The starting design was a 119-residue nanobody against a phage tail assembly chaperone-like domain-containing protein.

Target sequence: MANTLDEFRSERNAALQASDCLYLSDVQQKLELDEGSIATLDIYRQELRDATTGVTDDNASDAVLPKPVDPQIAAFLKIDIS

Starting design: QVQLVESGGGLVQAGGSLRLSCTASGRTSSIYSSAWFRQAPGKEREFLATVRWRTGRTYYMDSVKGRFTISRDKGKNTVYLQMDSLKPEDTAVYYCTAVDLGYPPRLYWGQGTQVTVSS

A model of the two together, with the target as the first chain:
């Protein structure tokens, strides 16, 4: 749980880093990702980039990172999307 | 809005088979994929399999590969999970999902259907 904007940014950056490998062709082939899955990944990462908007040291403890909508991507990243 | 309704759950003996159905209604024209999850008592929800709506392509997690088959019938707006060689550890509530590629993309969930596998 982030208590500051800087801590929240670090969590957001870690999520971006964790998802970087999903753009490698061998990973995409292994997971059988197609154009639709990659489109949802693009949107998820843009939501991550935008996630710090409006977050301050005063409200960082309430901030929540976005989650991917594609269940296969979420499973690979070990994100509970329920 | 998309609504998903699962059916076909019940009690079955180990080694048996069961077929789950999930019918989508509402604004279904932009559904990209459907998937099945399950949640056993005291455990987190587990992704099992997905099918691409347009192409019928499938992907399976190792835990169910070879025993479960996901499919869809576009004419009936229905996705299926055929479960064979059932084990007591398959006991769970099974949830249907759909990814809608509207703008923004959304994940929809059904209410779940109980599957109980007795030894």
């Amino acid at each position: 749980m982030a208590n500051t904007l800087d801590e929240f940014r670090s969590e957001r950056n870690a999520a971006l880093q964790a998802s970087d490998c999903l753009y490698l062709s061998d990973v995409q082939q292994k997971l059988e990702l197609d154009e639709g899955s990659i489109a949802t990944l693009d949107i998820y990462r843009q939501e991550l980039r935008d996630a710090t908007t409006g977050v301050t040291d005063d409200n960082a403890s309430d901030a929540v990172l976005p989650k991917p909508v594609d269940p296969q991507i979420a499973a690979f990243l070990k994100i509970d999307i329920s | 809005q998309v609504q998903l309704v699962e059916s076909g759950g019940g009690l079955v003996q180990a080694g048996g088979s069961l077929r789950l159905s999930c019918t989508a209604s509402g604004r279904t024209s932009s559904i990209y994929s459907s998937a099945w999850f399950r949640q056993a008592p005291g455990k987190e929800r587990e992704f099992l399999a997905t099918v691409r709506w347009r192409t019928g392509r499938t992907y399976y997690m190792d835990s169910v590969k070879g025993r479960f088959t996901i499919s869809r019938d576009k004419g009936k707006n229905t996705v299926y999970l055929q479960m064979d060689s059932l084990k007591p550890e398959d006991t769970a509530v099974y949830y249907c999902t759909a990814v809608d590629l509207g703008y923004p993309p959304r994940l929809y969930w059904g209410q779940g259907t109980q599957v109980t596998v007795s030894s």

All structures and outcomes described here were computed rather than measured. Numbering is sequential along each chain, not by an antibody scheme.

The binder met target P71 with A35, F37, F47 and L107, target V69 with V99 and P105, and the target's C-terminal end with F37, R45, L107 and W109. In a more polar region, binder Y32 and R52 engaged target D34 and S37, while binder Y59 lay against target L31 and Q72. Each variant was made from, and compared with, the best design so far, called the reference.

## Variant 1

The edit was Y to I at position 59, in CDR2, where the tyrosine had rested on target L31 and Q72. Once it was in the sequence, predicted affinity was much lower. The binder could no longer be placed reliably, suggesting that a short, branched side chain could not replace the broad aromatic ring.

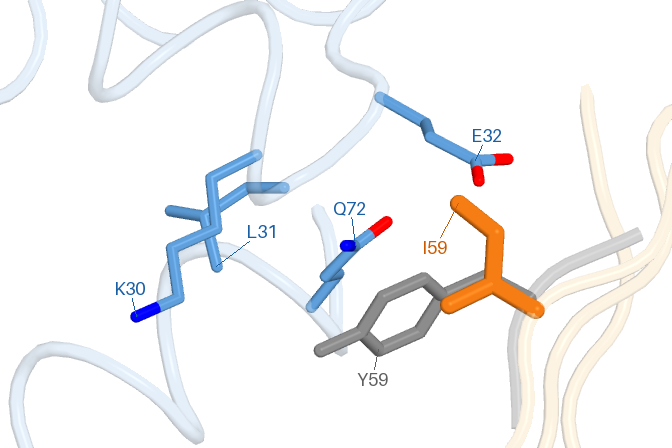
Y to I at position 59 near target L31 and Q72, with the old side chain gray, the new one orange and target residues blue. The close-ups each come from a single predicted structure, whose polar contacts are dashed; only those that persist from model to model count as bonds in the text.

## Variant 2

The edits were S to D at position 30, R to K at position 52 and T to S at position 55. Only R52 had made steady contacts: a salt bridge to target D34 and a hydrogen bond to target S37. The combination probably improved binding, according to the prediction, and became the reference. Binder K52 lay against target D34 and hydrogen-bonded to target Q72. As the only edited residue in steady contact, it was the likeliest contributor, though its effect was not isolated.

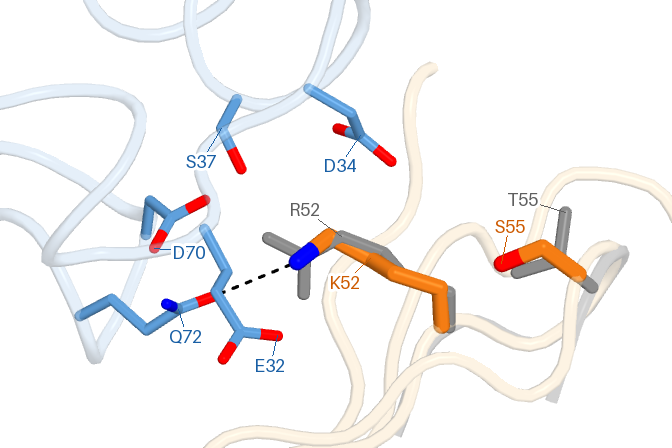
R to K at position 52 and T to S at position 55, with target D34, S37 and Q72.

## Variant 3

Y to Q at position 59 was paired with V to N at position 99, in CDR3. The tyrosine had touched target L31 and Q72, and the valine target V69 and P71. For this variant, predicted affinity fell sharply, and no dependable binding mode emerged. Both edits put polar amides where hydrophobic packing had been, so either could have been responsible.

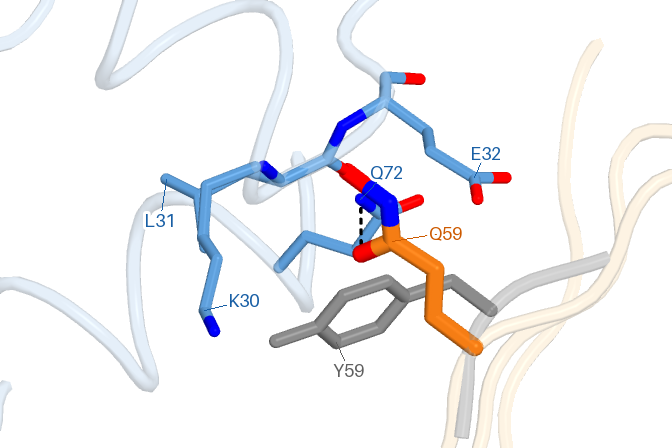
Y to Q at position 59, with target L31 and Q72.

## Variant 4

CDR3 received P to W at position 105 and L to F at position 107, replacing residues that had met target I43 and I81, respectively. The edits left the nanobody a much weaker binder in the prediction. Its placement became uncertain, perhaps because the aromatic rings were too bulky for this hydrophobic surface.

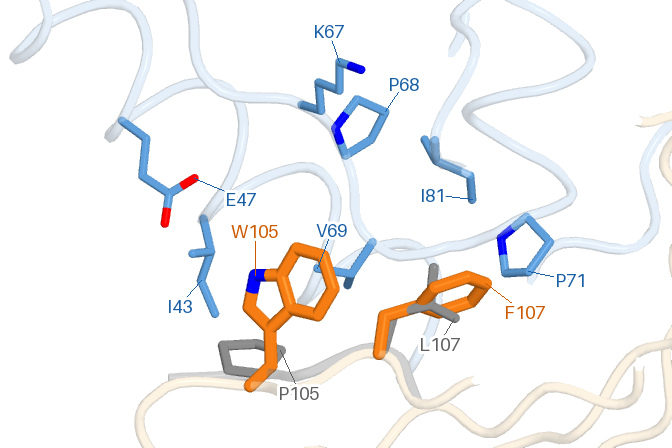
P to W at position 105 and L to F at position 107, overlaid on the reference pose, with target I43, V69, P71 and I81.

## Variant 5

The edits were Y to R at position 32, in CDR1, and Y to L at position 59. Binder Y32 had hydrogen-bonded to target D34 and S37 and touched target G36, while binder Y59 had covered target L31 and Q72. Seemingly, modelled affinity was far lower than that of the reference. No reliable complex resulted. Losing the ring at 59 may have sufficed, as in variant 1, so the arginine could not be judged.

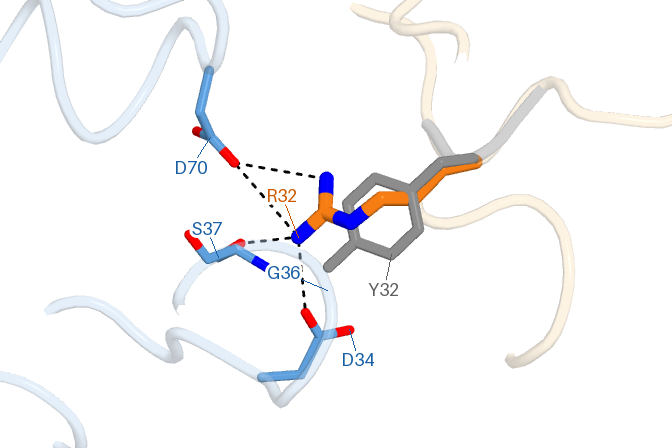
Y to R at position 32, with target D34, G36 and S37.

## Variant 6

This variant combined T to I at position 58 with P to V at position 105. The threonine had grazed target E32, and the proline had contacted target I43. The computed call was better binding, and both edits were carried forward.

Binder I58 remained marginal, but V105 reached target V69 as well as I43, plausibly fitting these aliphatic residues more fully. In CDR2, S55 gained a hydrogen bond to target D34, and R57 settled against target E32. Binder E44 also approached target D80, a potentially repulsive pairing. Neither edit could be credited alone.

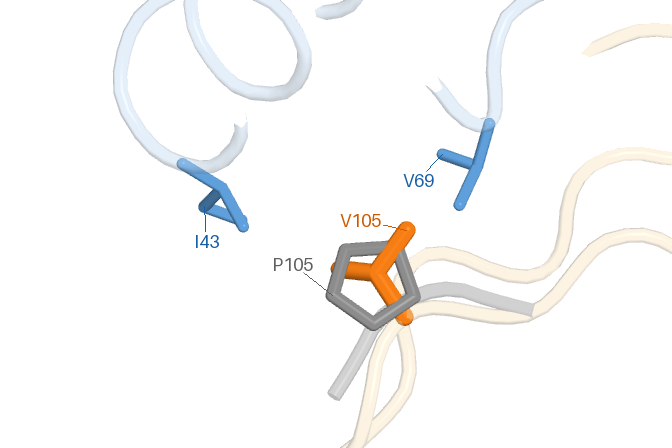
P to V at position 105, with target I43 and V69.

## Variant 7

The edits were S to G at position 55 and L to A at position 101. The serine had hydrogen-bonded to target D34, and the leucine had leaned on target G36. With both in place, predicted affinity was much lower. Neither smaller residue held a steady contact. Binder Y32 also shifted from target D34 toward target T40 and D70, while binder K52 picked up contact with D34. These gains apparently did not offset the losses.

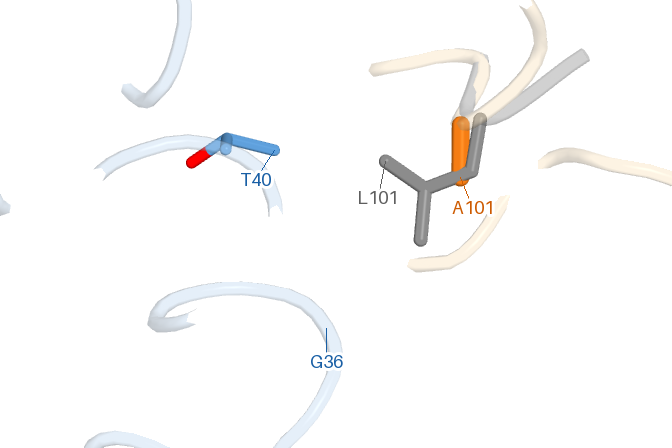
L to A at position 101, with target G36 and T40.

## Variant 8

R to Y at position 57 accompanied V to L at position 99. The arginine had touched target E32 and D34 and hydrogen-bonded to the backbone of target L33; the valine had touched target V69. The prediction was that the pair probably impaired binding. Binder Y57 kept only the contact with target D34, and binder S55 lost its hydrogen bond there. L99 added contact with target D70, but its bulk or the looser CDR2 attachment may have outweighed this.

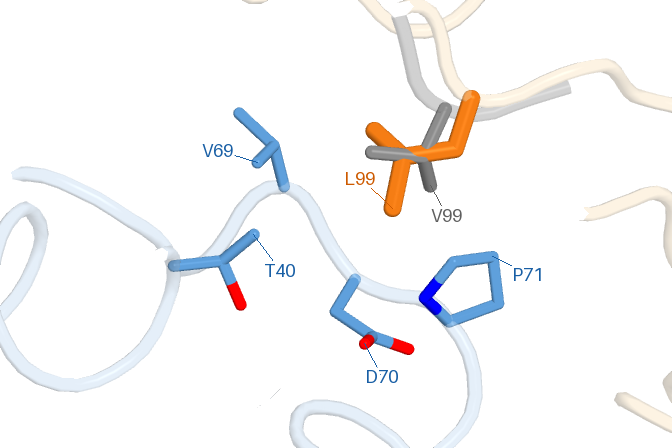
V to L at position 99, with target V69 and D70.

## Variant 9

The edits were Y to T at position 32, Y to R at position 59 and L to V at position 101. The first tyrosine had engaged target D34, G36 and S37, the second target L31 and Q72, and the leucine target G36. For this variant, computed affinity dropped steeply. The binder again lacked a credible position after losing Y59, although the other edits may have contributed.

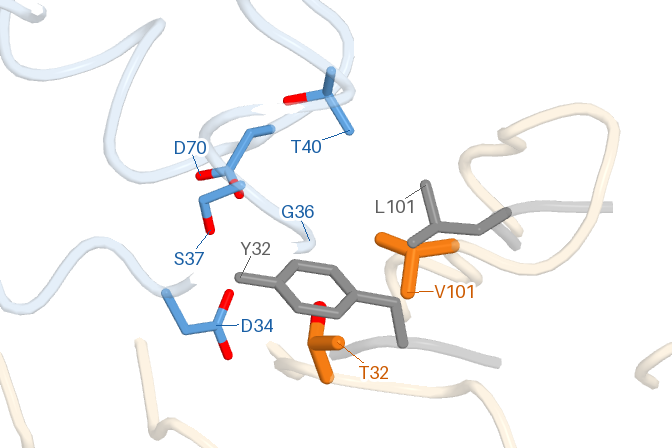
Y to T at position 32 and L to V at position 101, with target D34, G36 and S37.

## Variant 10

The sole edit was L to M at position 107, where leucine had sat against target P71 and I81. It left a much weaker predicted binder. Methionine kept both partners, while binder A35 lost contact with target P71. A flexible, unbranched chain may have fitted less snugly, but the contacts hardly explained so large an effect.

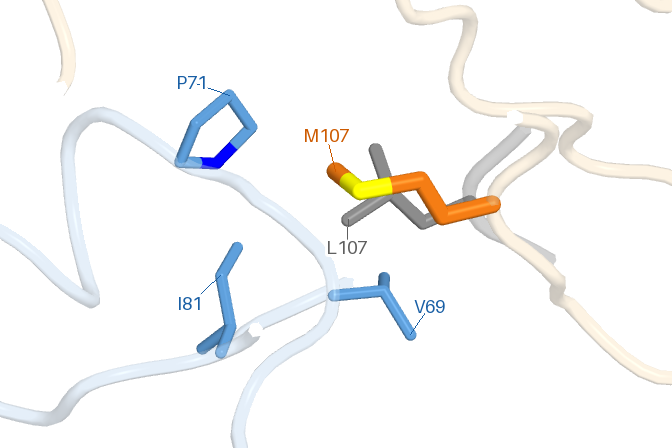
L to M at position 107, with target P71 and I81.

## Variant 11

The edit was V to I at position 99, whose valine had rested on target V69. Modelled affinity appeared much lower than that of the reference. Isoleucine additionally reached target D70 and P71, but binder A35 and L107 lost target P71, and binder F47 lost target A75. One extra carbon may have wedged the neighbouring hydrophobic surfaces apart.

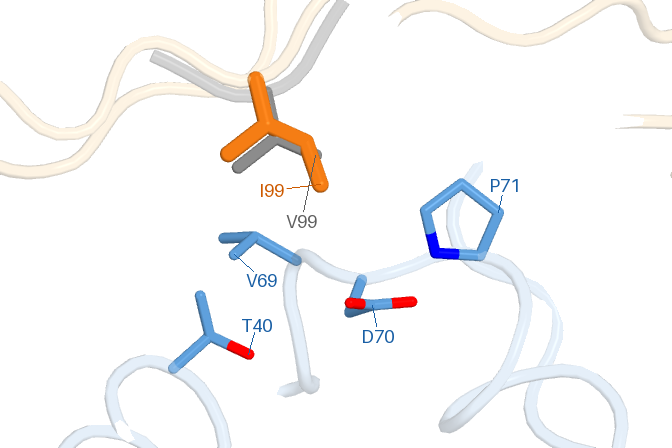
V to I at position 99, with target V69, D70 and P71.

## Variant 12

The edit was Y to S at position 32. The tyrosine had lain along target D34, G36 and S37, hydrogen-bonding to the aspartate and serine. Predicted binding was judged better, and this variant became the reference.

Binder S32 only brushed target G36. However, binder K52 and S55 now pressed against target D34 and binder V99 against target D70, although L107 lost target I81. Removing the ring may have let its neighbours settle closer, outweighing the lost hydrogen bonds.

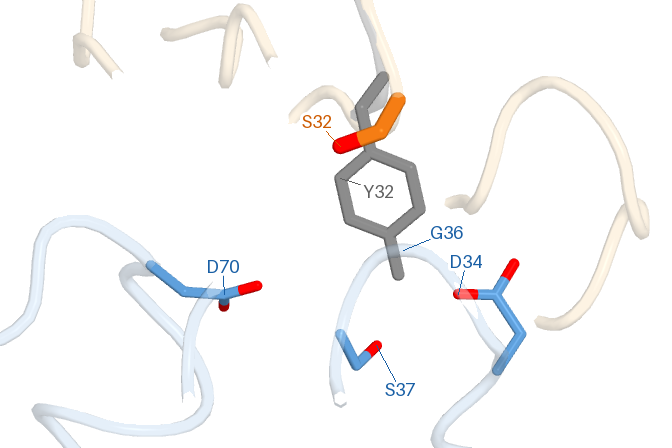
Y to S at position 32, with target D34, G36 and S37.

## Variant 13

S to Y at position 32 and K to R at position 52 reinstated starting residues. The serine had skimmed target G36; the lysine had touched target D34 and hydrogen-bonded to target Q72 and the backbone of target E32. Once both edits were present, expected affinity was far lower.

Y32 recovered its earlier contacts, and R52 formed a salt bridge to target D34 and hydrogen bonds to target S37 and Q72. Binder S55 lost target D34, and binder T50 lost target Q72, suggesting that the larger residues displaced a more favorable CDR2 arrangement.

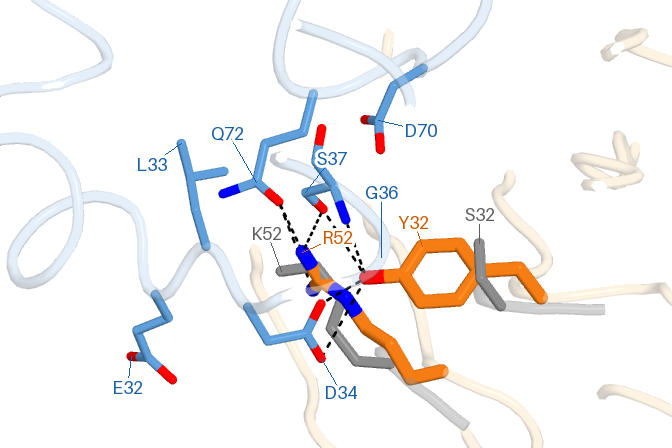
S to Y at position 32 and K to R at position 52, with target D34, S37 and Q72.

## Variant 14

The edits were K to R at position 52, V to P at position 105 and R to K at position 106. The lysine had engaged target E32, D34 and Q72, the valine had met target I43 and V69, and the arginine had grazed target V69. Together they probably impaired binding severely, as modelled.

R52 formed a salt bridge to target D70 but lacked the backbone bond to target E32. Positions 105 and 106 lost target V69, and V99 lost target D70. Thinner CDR3 packing, arginine at 52, or both could have been the cause.

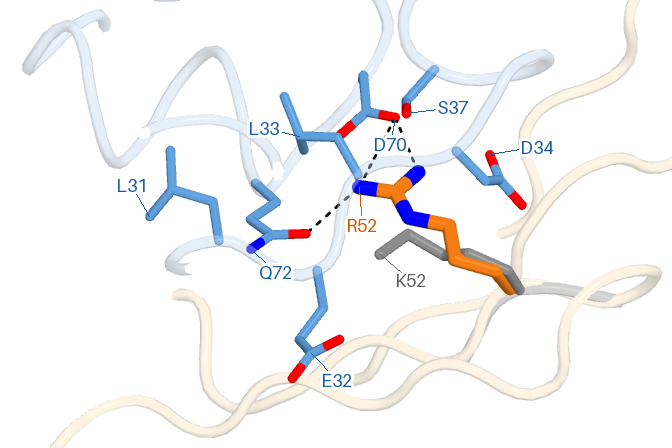
K to R at position 52, with target E32, D34, D70 and Q72.

## Variant 15

The edits were S to N at position 55, V to M at position 105 and L to Y at position 107. The serine had hydrogen-bonded to target D34, the valine had touched target I43 and V69, and the leucine target P71. For this variant, predicted affinity fell far below the reference. No trustworthy arrangement was found. All three side chains grew, making crowding a plausible cause.

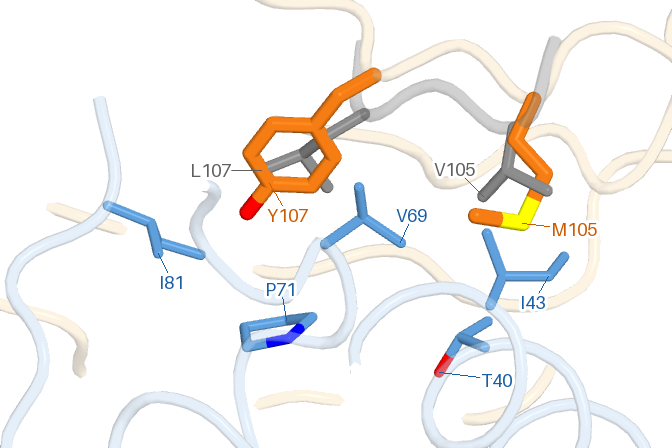
V to M at position 105 and L to Y at position 107, with target I43, V69, P71 and I81.

## Variant 16

A to D at position 35 was combined with R to N at position 57. The alanine had touched target P71; the arginine had touched target E32 and hydrogen-bonded to the backbone of target L33. The edits left a roughly equal binder by prediction and were not carried forward.

D35 still met target P71. N57 preserved the arginine's contacts and bonded to the backbone of target E32, a bond that binder K52 lost. This exchange may have been neutral, or the edits may have offset each other.

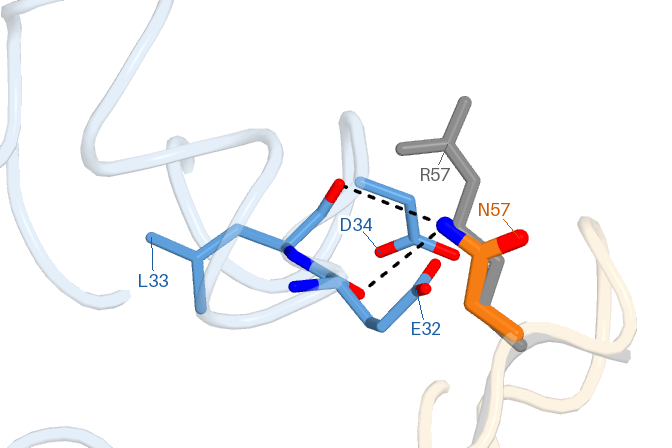
R to N at position 57, with target E32, L33 and D34.

## Final design

The best design was variant 12, with far better predicted binding than the start. It carried S to D at position 30, Y to S at 32, R to K at 52, T to S at 55, T to I at 58 and P to V at 105, and its interface was modelled with confidence.

Final sequence: QVQLVESGGGLVQAGGSLRLSCTASGRTSDISSSAWFRQAPGKEREFLATVKWRSGRIYYMDSVKGRFTISRDKGKNTVYLQMDSLKPEDTAVYYCTAVDLGYPVRLYWGQGTQVTVSS

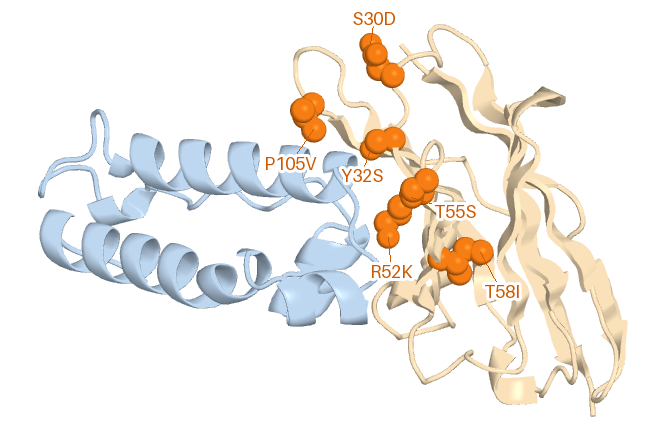
The whole final complex, with the target pale blue, the binder pale orange and side chains that differ from the start as orange spheres.

The predictions favored closely sized hydrophobic side chains against target I43, V69 and P71: binder V99, V105 and L107, supported by framework F37 and F47, which were never varied. Even isoleucine at 99 or methionine at 107 was very costly alone, and combinations placing aromatic rings at 105 or 107 fared poorly.

Against target L31 to D34 and Q72, they favored tyrosine at binder position 59, since every variant replacing it lost a reliable binding mode. Nearby they favored hydrogen-bond donors, namely K52, S55 and arginine or possibly asparagine at 57, although these preferences rested on combined edits. At position 32, a small serine was preferred to tyrosine. The changes to avoid, by these predictions, were removing the ring at 59, returning to arginine at 52 in the combinations tried, and adding bulk that gained contacts for one residue at its neighbours' expense.